The starting design is a 66-residue minibinder directed at an AMP-binding protein from Gammaproteobacteria.

Target sequence: MPEHGIEIRNEAGIPVAERVVGHICISGPSLMSGYFGDQISQDEIAATGWLDTGDLGYLLDGYLYVTGRIKDLIIIRGRNIWPQDIEYIAEQEPEIHSGDAIAFVTAQEKIILQIQCRISDEERRGQLIHALAARIQSEFGVTADIDLLPPHSIPRTSSGKRPPARAEAKKRYQKAYAASLHVQESLA

Starting binder sequence: MELLEALKEVVSSVKVLPPEEIENIPGAKRVVMPIKIPENMTPEEMEEFAKIYLIIKEIFFKEYQN

Computed backbone of the complex, before any changes:
């Protein structure tokens, strides 16, 4: 007997237990009308009766917790890493507050972790960067470039609420990277 | 549950979870949008819930994650 039209599925399309983050899938007759879906979504609904929303979440005690979007997933050499997991590692450090870290992958397939903080002492900055890079490598098996920024450097949404605006932060980083390449070419 | 009441409840429920609530949920994030799932929904209620979800998730991602 169906309980509800919400299901969390893993990458193989198999329903998962509570407290496991996965793809949020929904079912309902109006999804066939295509009000909010693209053509691929409509074809999937017609074939299975379910729509993979492209969102991430988990079920717990009668609630759906929406956590993120699959398009934000970092995919590097067969590893799937949620940028939120990298950000959370950073936010466990005493000098880093909730919302002060943002992770993304560049077009060059580099993982960038930007952190806004007040630390100006170069020795302390180096220690923090080394500690975070080591922990990220230990937890996820990837190399992350840690970019320490002044307070208030990470963009926010129009509401000013947390979390940071990941797409805007990535856009700004890649623009600055392109500008640095022009300077290097001029010096060569 | 009526559509308007469900919308009001979800929009007002974006929150920051304390670390202890998520330490056993790999991949969880502290800023979340909890949505209460009604029990024993009829097919019509499941459709209404799906429509609500598709609308409010865009608000959540625009205002709180992007």
């Amino acid at each position: 007997m169906p309980e509800h039209g919400i299901e969390i599925r893993n990458e193989a399309g198999i329903p998962v237990a509570e407290r496991v983050v996965g793809h949020i899938c929904i079912s309902g007759p109006s999804l066939m009308s295509g009000y909010f879906g693209d053509q691929i979504s409509q074809d999937e609904i017609a074939a299975t009766g379910w729509l993979d929303t492209g969102d991430l979440g988990y079920l717990l005690d009668g609630y759906l917790y929406v956590t993120g979007r699959i398009k934000d997933l970092i995919i590097i050499r067969g590893r799937n890493i949620w940028p939120q997991d990298i950000e959370y590692i950073a936010e466990q450090e005493p000098e880093i507050h909730s919302g002060d870290a943002i992770a993304f992958v560049t077009a060059q397939e580099k993982i960038i972790l930007q952190i806004q903080c007040r630390i100006s002492d170069e020795e302390r900055r180096g220690q923090l960067i080394h500690a975070l890079a080591a922990r990220i490598q230990s937890e996820f098996g990837v190399t992350a470039d840690i970019d320490l920024l002044p307070p208030h450097s990470i963009p926010r949404t129009s509401s000013g609420k947390r979390p940071p605006a990941r797409a805007e932060a990535k856009k700004r980083y890649q623009k600055a990277y392109a500008a640095s390449l022009h300077v290097q070419e001029s010096l060569a | 549950m009526e559509l308007l009441e469900a919308l009001k409840e979800v929009v007002s429920s974006v929150k920051v979870l304390p670390p202890e609530e998520i330490e056993n949920i790999p991949g969880a994030k502290r800023v979340v949008m909890p949505i209460k799932i009604p029990e024993n929904m009829t097919p019509e209620e499941m459709e209404e819930f799906a429509k609500i979800y598709l609308i409010i998730k865009e608000i959540f991602f625009k205002e709180y994650q992007n």

The binder's second strand runs alongside a target strand, with binder M33, I35 and I37 making backbone hydrogen bonds to target V66, L64 and G62. Its second helix covers the adjacent surface around target S30, I26 and D55, while the loop before the strand reaches the target helix bearing Q84 and Y88.

All structures and effects described here come from computation, and none has been measured. Substitutions are always in the binder, and each variant is compared with its parent, the best design up to that point.

## Variant 1: P34E

Binder P34 lies in the second strand, against target Y65. If P34E is applied, binding is predicted to go up, and the variant becomes the parent. The glutamate hydrogen-bonds to target Y65 and rests against both that ring and Y63. The added bond probably helps, as may the removal of proline, which fits poorly into regular strands.

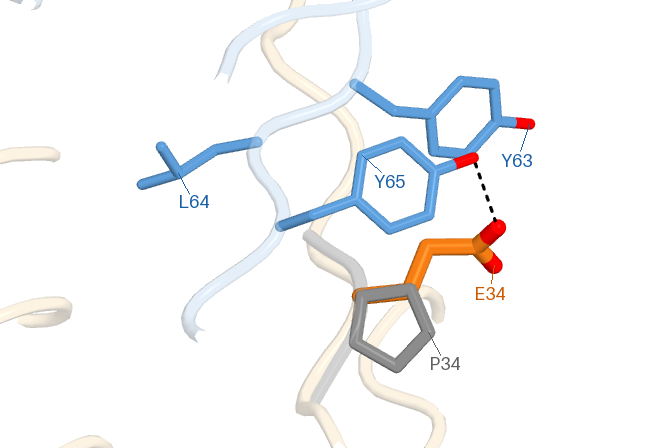
P34E beside target Y63, L64 and Y65, with the old side chain in gray, the new one in orange and target residues in blue. The close-ups each come from a single predicted structure, whose polar contacts are dashed; the text goes by what most predictions agree on, which may be fewer bonds.

## Variant 2: K29E

Binder K29, in the loop before the strand, only grazes target D85 and Y88. What K29E produces in the model is essentially unaltered binding, so the parent stays. The glutamate settles against target Y88. Tolerance of a charge reversal suggests that the lysine's charge contributes little.

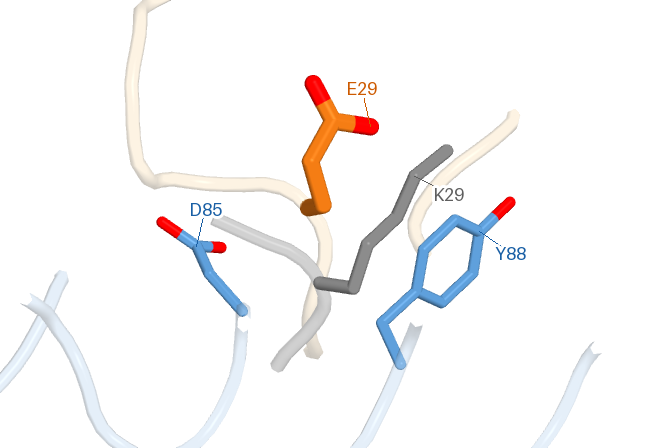
K29E with target D85 and Y88.

## Variant 3: K57H

From the second helix, binder K57 forms a salt bridge with target D55. The K57H substitution compromises predicted affinity and is not kept. Histidine still hydrogen-bonds to the aspartate, but the salt bridge is gone. Being shorter and mostly uncharged at neutral pH, it is probably a poorer partner for a carboxylate.

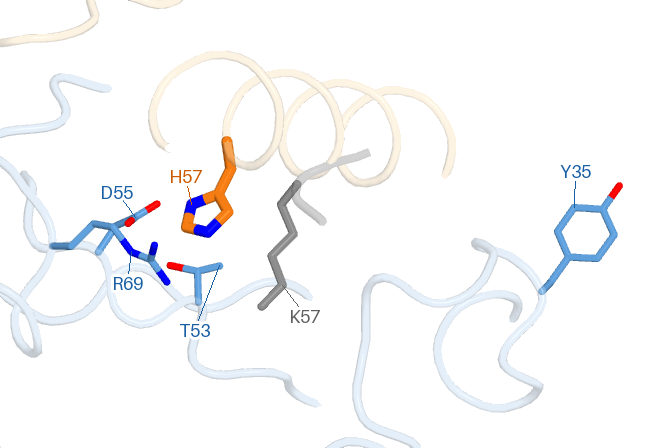
K57H with target Y35, T53, D55 and R69.

## Variant 4: E34Q/Y53G

Binder E34 contacts target Y63 and Y65, while Y53, in the binder's second helix, lies against target I24, T53, L64 and V66 and hydrogen-bonds to D55. Modelled against the target, E34Q/Y53G shows a large loss in affinity and is set aside. No reliable pose emerges, so its contacts are unknown. Glycine removes a well-packed ring and tends to destabilize helices, making Y53G the likelier cause, although neither substitution is tested alone.

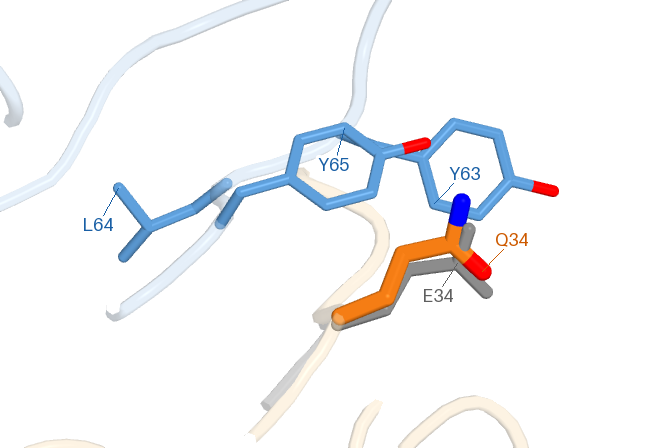
E34Q, with the variant superimposed on the parent's pose, beside target Y63, L64 and Y65.

## Variant 5: A50I

Binder A50, in the second helix, touches target I26. The A50I variant is expected to bind on par with the parent, which is retained. Isoleucine meets the same target residue, while binder I37 and M41 lose contact with target H4. The extra bulk appears to fit without offering a net benefit.

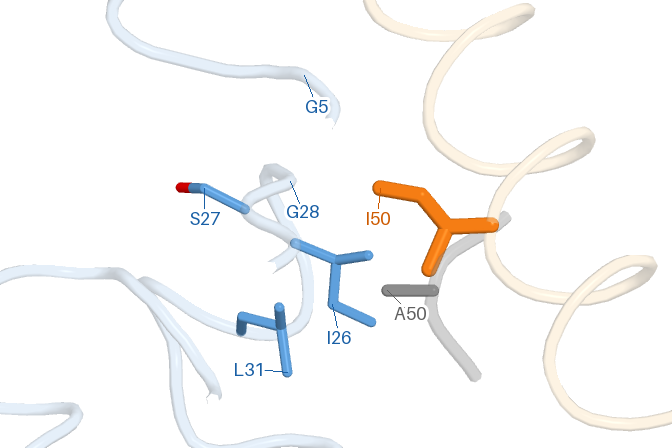
A50I with target G5, I26, S27, G28 and L31.

## Variant 6: A28S/V31K

Binder A28, in the loop, has no consistent partner, and V31, in the binder's second strand, just brushes target T67. With A28S/V31K applied, predicted binding rises, and this variant becomes the parent. The serine hydrogen-bonds to target D85, as does the backbone of binder K29, whereas the new lysine remains at the margin of target T67. Anchoring of the loop is a plausible explanation, but the gain can be assigned only to the pair.

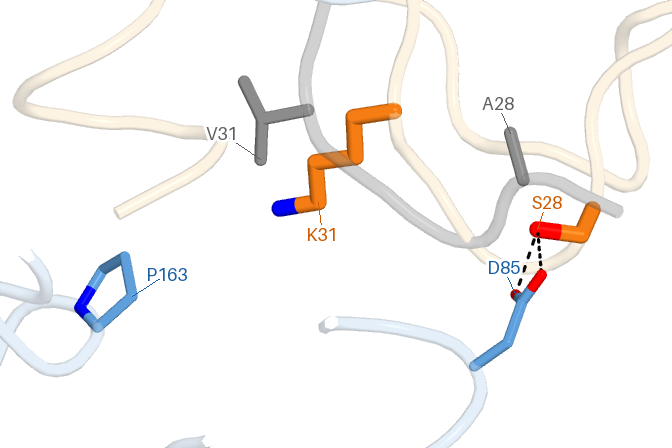
A28S/V31K with target D85 and P163.

## Variant 7: E58S

Binder E58, in the second helix, makes a salt bridge with target R69. What E58S produces is much the same predicted binding, and the parent stands. Serine finds no lasting contact with the target. This ion pair seems dispensable, perhaps because its attraction scarcely repays the cost of taking water away from the two charges.

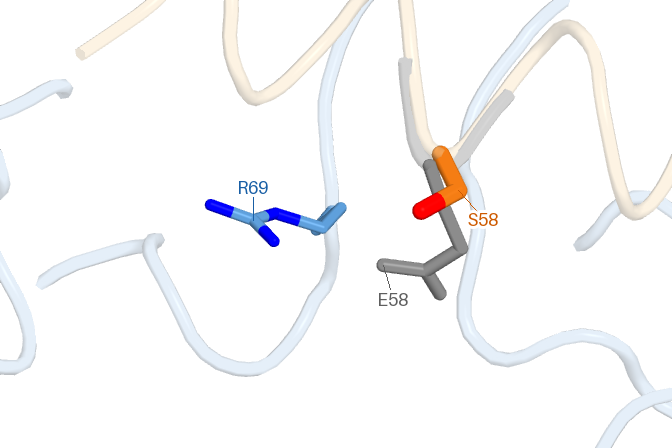
E58S with target R69.

## Variant 8: K36R/I37V

At the end of the strand, binder K36 lies against target Y63. Binder I37 touches target I6 and L64 and bonds to the backbone of G62. The K36R/I37V substitutions spare predicted affinity without improving it and are not carried forward. All these contacts persist, probably because both changes preserve side-chain character and the hydrogen bond needs only main-chain atoms.

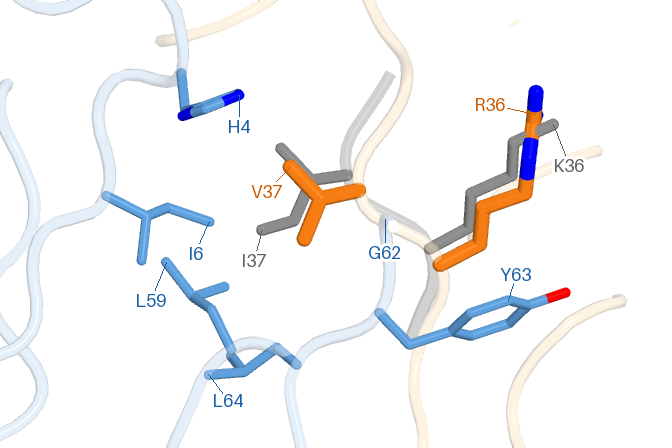
K36R/I37V with target I6, G62, Y63 and L64.

## Variant 9: K29R

Binder K29 now rests on target Y88 and bonds through its backbone to target D85. Variant K29R, assessed against the target, shows no real change in predicted affinity, and lysine is retained. Arginine reproduces both contacts. Together with K29E, this suggests that the position accepts long polar side chains of either charge.

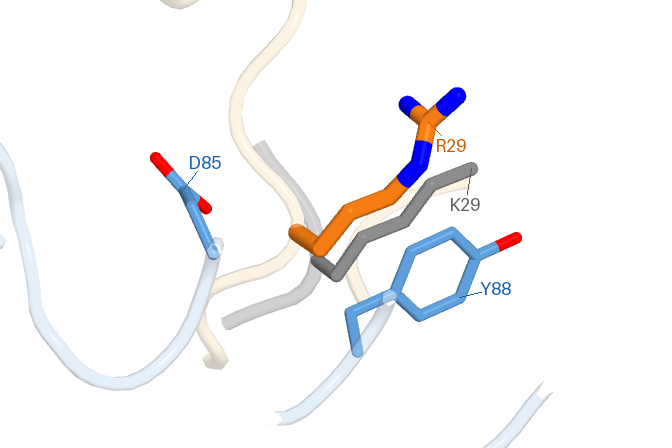
K29R with target D85 and Y88.

## Variant 10: R30F/F60D

In the loop, binder R30 hydrogen-bonds to the backbone of target T67 and lies against W82 and Q84. In the helix, binder F60 covers target V66. The R30F/F60D variant is expected to bind far more weakly than the parent and is dropped.

The binder shifts, placing the new phenylalanine among target D85, Y88, I89 and E139 and the aspartate against target R162. Losing the arginine's hydrogen bond, stripping nonpolar cover from the valine, or both could be responsible. New contacts need not compensate for those they replace.

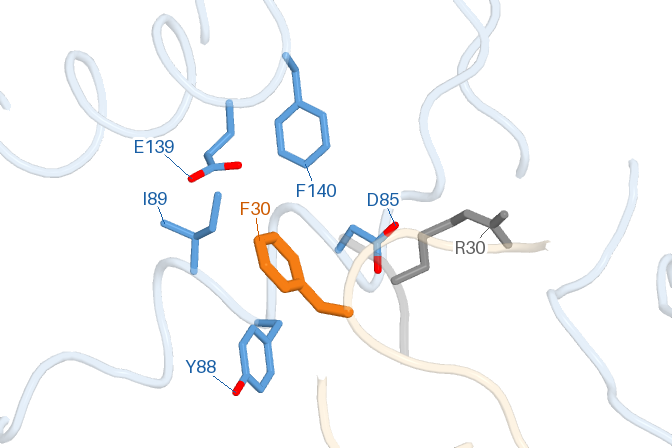
R30F, with the parent superimposed on the new pose, beside target D85, Y88, I89, E139 and F140.

## Variant 11: V14G/E63K

Binder V14 occupies a loop with no regular target contact, and binder E63, late in the second helix, hydrogen-bonds to target S159. If V14G/E63K is applied, binding is predicted to go down, so the parent stays. The lysine gives up that bond and only skims target R162 and P163, while the glycine has no partner. Either the lost bond or a loosening of the binder's fold could account for the decline.

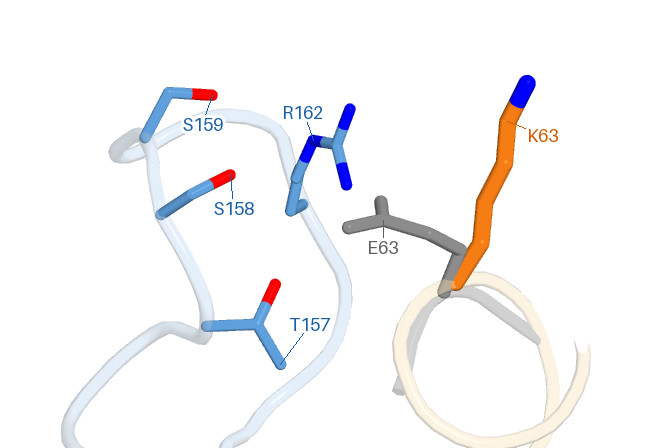
E63K with target T157, S158, S159 and R162.

## Variant 12: M33Y/K36F

In the second strand, binder M33 both packs against target V66 and bonds to its backbone, while binder K36 touches target Y63. What M33Y/K36F produces is far weaker predicted binding, and it is not kept. Tyrosine retains the backbone bond but loses the packing, phenylalanine still meets target Y63, and binder K29 lets go of target D85 and Y88. A rigid ring may fit badly where flexible methionine sat, though K36F could share the blame.

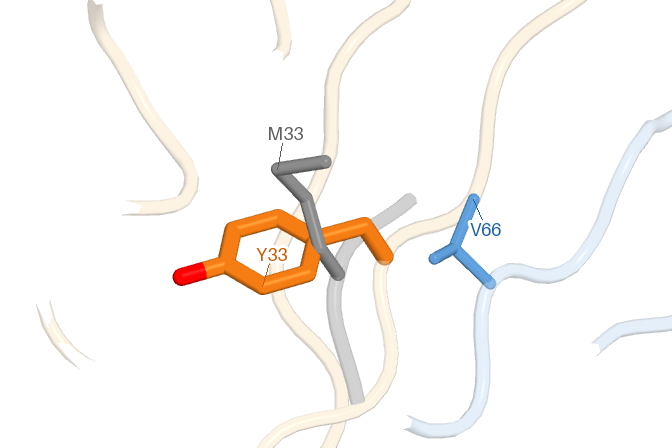
M33Y with target V66.

## Variant 13: L17V/E34P

Binder L17, in the first strand, leans on target Y65, the tyrosine to which binder E34 hydrogen-bonds. The L17V/E34P substitutions severely compromise predicted affinity and are rejected. Valine no longer reaches that tyrosine, and proline touches target Y63 and Y65 without the hydrogen bond. Binder K29 and Q65 also lose hydrogen bonds. The result agrees with the earlier preference for glutamate over proline, although shortening the leucine may add to the loss.

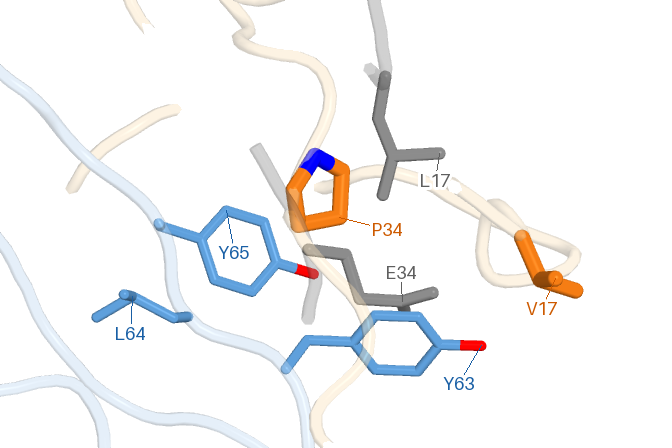
L17V/E34P with target Y63, L64 and Y65.

## Variant 14: E63K

Here binder E63, the hydrogen-bond partner of target S159, is replaced on its own. Variant E63K shows no appreciable change in computed affinity, and the parent remains. The bond is again lost, with lysine only grazing target P163. The decline in variant 11 therefore points to V14G, alone or in combination, perhaps acting through the binder's fold.

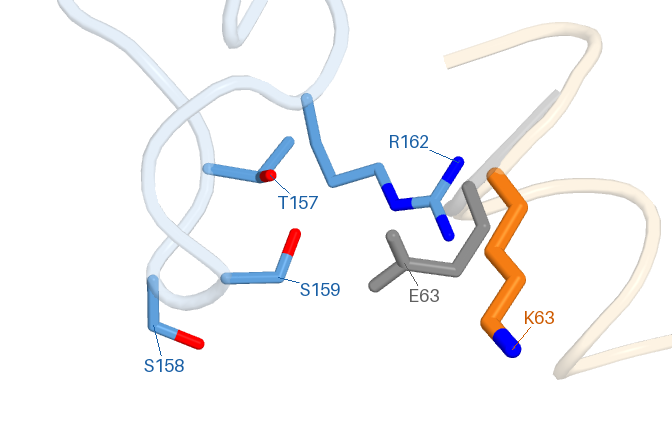
E63K beside target T157, S158, S159 and R162.

## Variant 15: A50I

In the present parent, binder A50 makes only glancing contact with target I26. The A50I variant is again expected to bind about as well as its parent and is not adopted. Isoleucine makes fuller contact with that residue, so packing at this spot apparently does not limit the interface.

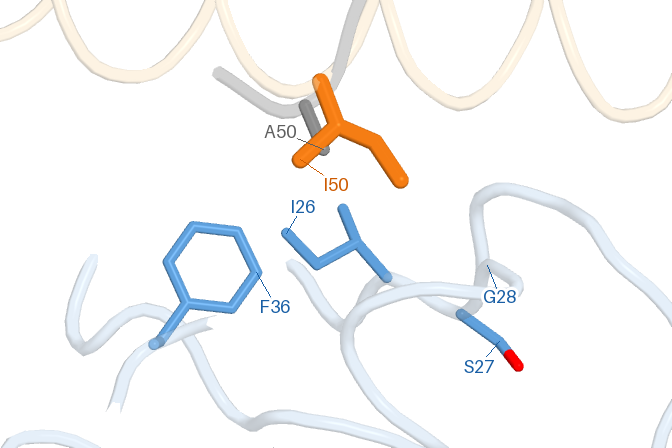
A50I with target I26, S27, G28 and F36.

## Variant 16: E47S/A50M

Early in the second helix, binder E47 lies against target P29 and S30 and hydrogen-bonds to the latter's side chain and backbone. Binder A50 brushes target I26. If E47S/A50M is applied, predicted binding stays flat, and the parent is kept. Serine loses both bonds, while methionine packs against target I26. Either both changes matter little or they offset each other.

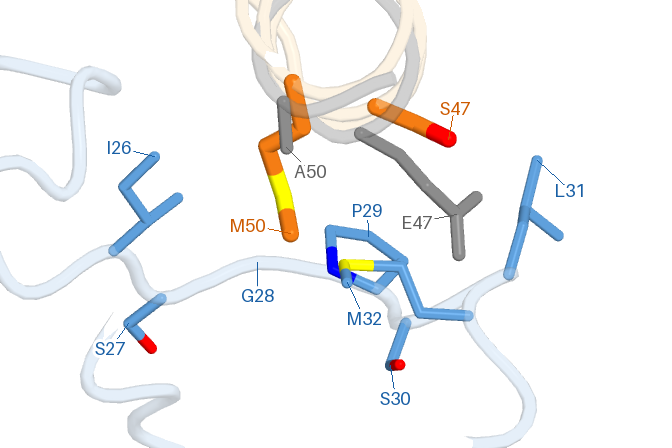
E47S/A50M with target I26, P29, S30 and their neighbors.

## Variant 17: V32A/F61Y

In the strand, binder V32 touches target Y65 and T67, and in the helix, binder F61 lies across target D55, V66, G68 and R69. What V32A/F61Y produces in the model is comparable binding, so neither substitution is taken up. Tyrosine keeps the ring's contacts and adds hydrogen bonds to target D55 and the backbone of G68, while alanine loses target Y65. A gain may cancel a loss, or the new bonds may merely replace bonds to water.

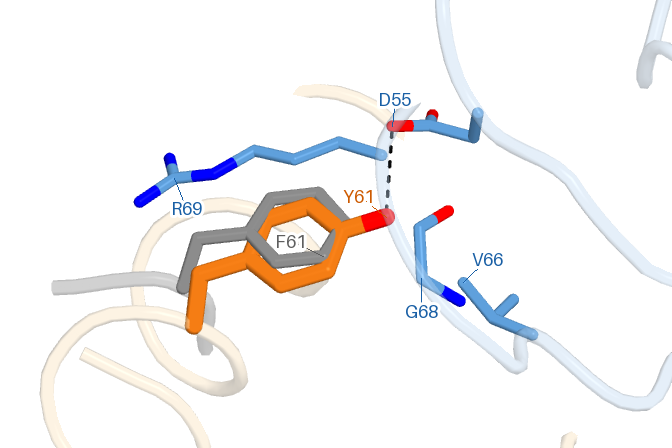
F61Y with target D55, V66, G68 and R69.

## Variant 18: E47D

This substitution shortens binder E47, which contacts target P29 and hydrogen-bonds to S30. E47D leaves predicted affinity about where it was, and the parent stays. Aspartate preserves the packing and the hydrogen bonds, suggesting that either length of acidic side chain can reach this site.

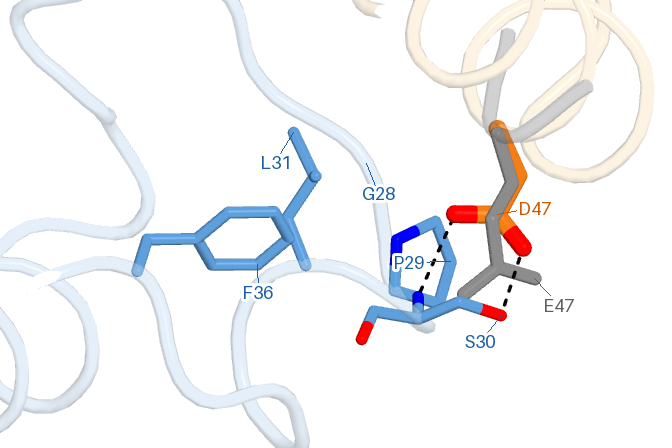
E47D with target G28, P29, S30, L31 and F36.

## What the predictions favor

The highest-ranked design is variant 6, which carries A28S/V31K/P34E and is predicted to bind far better than the starting design.

Final binder sequence: MELLEALKEVVSSVKVLPPEEIENIPGSKRKVMEIKIPENMTPEEMEEFAKIYLIIKEIFFKEYQN

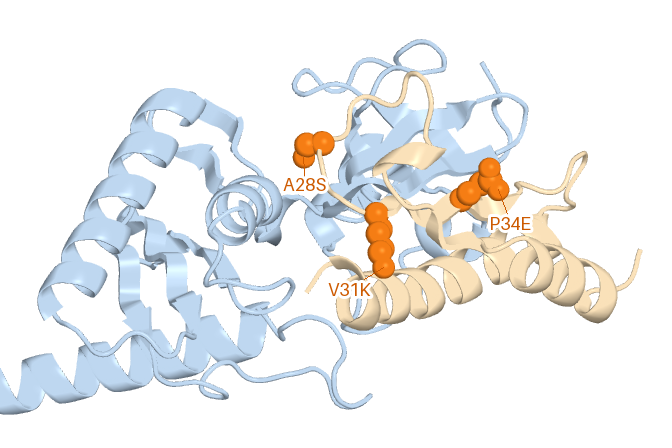
The final complex, with the target in pale blue, the binder in pale orange and side chains that differ from the start as orange spheres.

The predictions favor a binder that pairs its backbone with target G62, L64 and V66. Along that strand, they prefer glutamate at binder position 34, where it can hydrogen-bond to target Y65, with binder L17 alongside and M33 against target V66. Serine at binder position 28, facing target D85, is favored together with lysine at 31. On the helix, the clearest preference is for a positive side chain at binder position 57, paired with target D55. Binder R30 and the aromatic Y53 and F60 also appear worth keeping, although the evidence for them, as for L17 and M33, comes from double substitutions.

Binder positions 29, 47, 50, 58 and 63 tolerate the replacements tried singly, and added bulk at 50 brings no predicted gain. The changes to avoid are proline at 34 and histidine at 57 and, less certainly, glycine at 14 or 53, aromatic rings at 30 or at 33 and 36 together, and an acidic side chain at 60.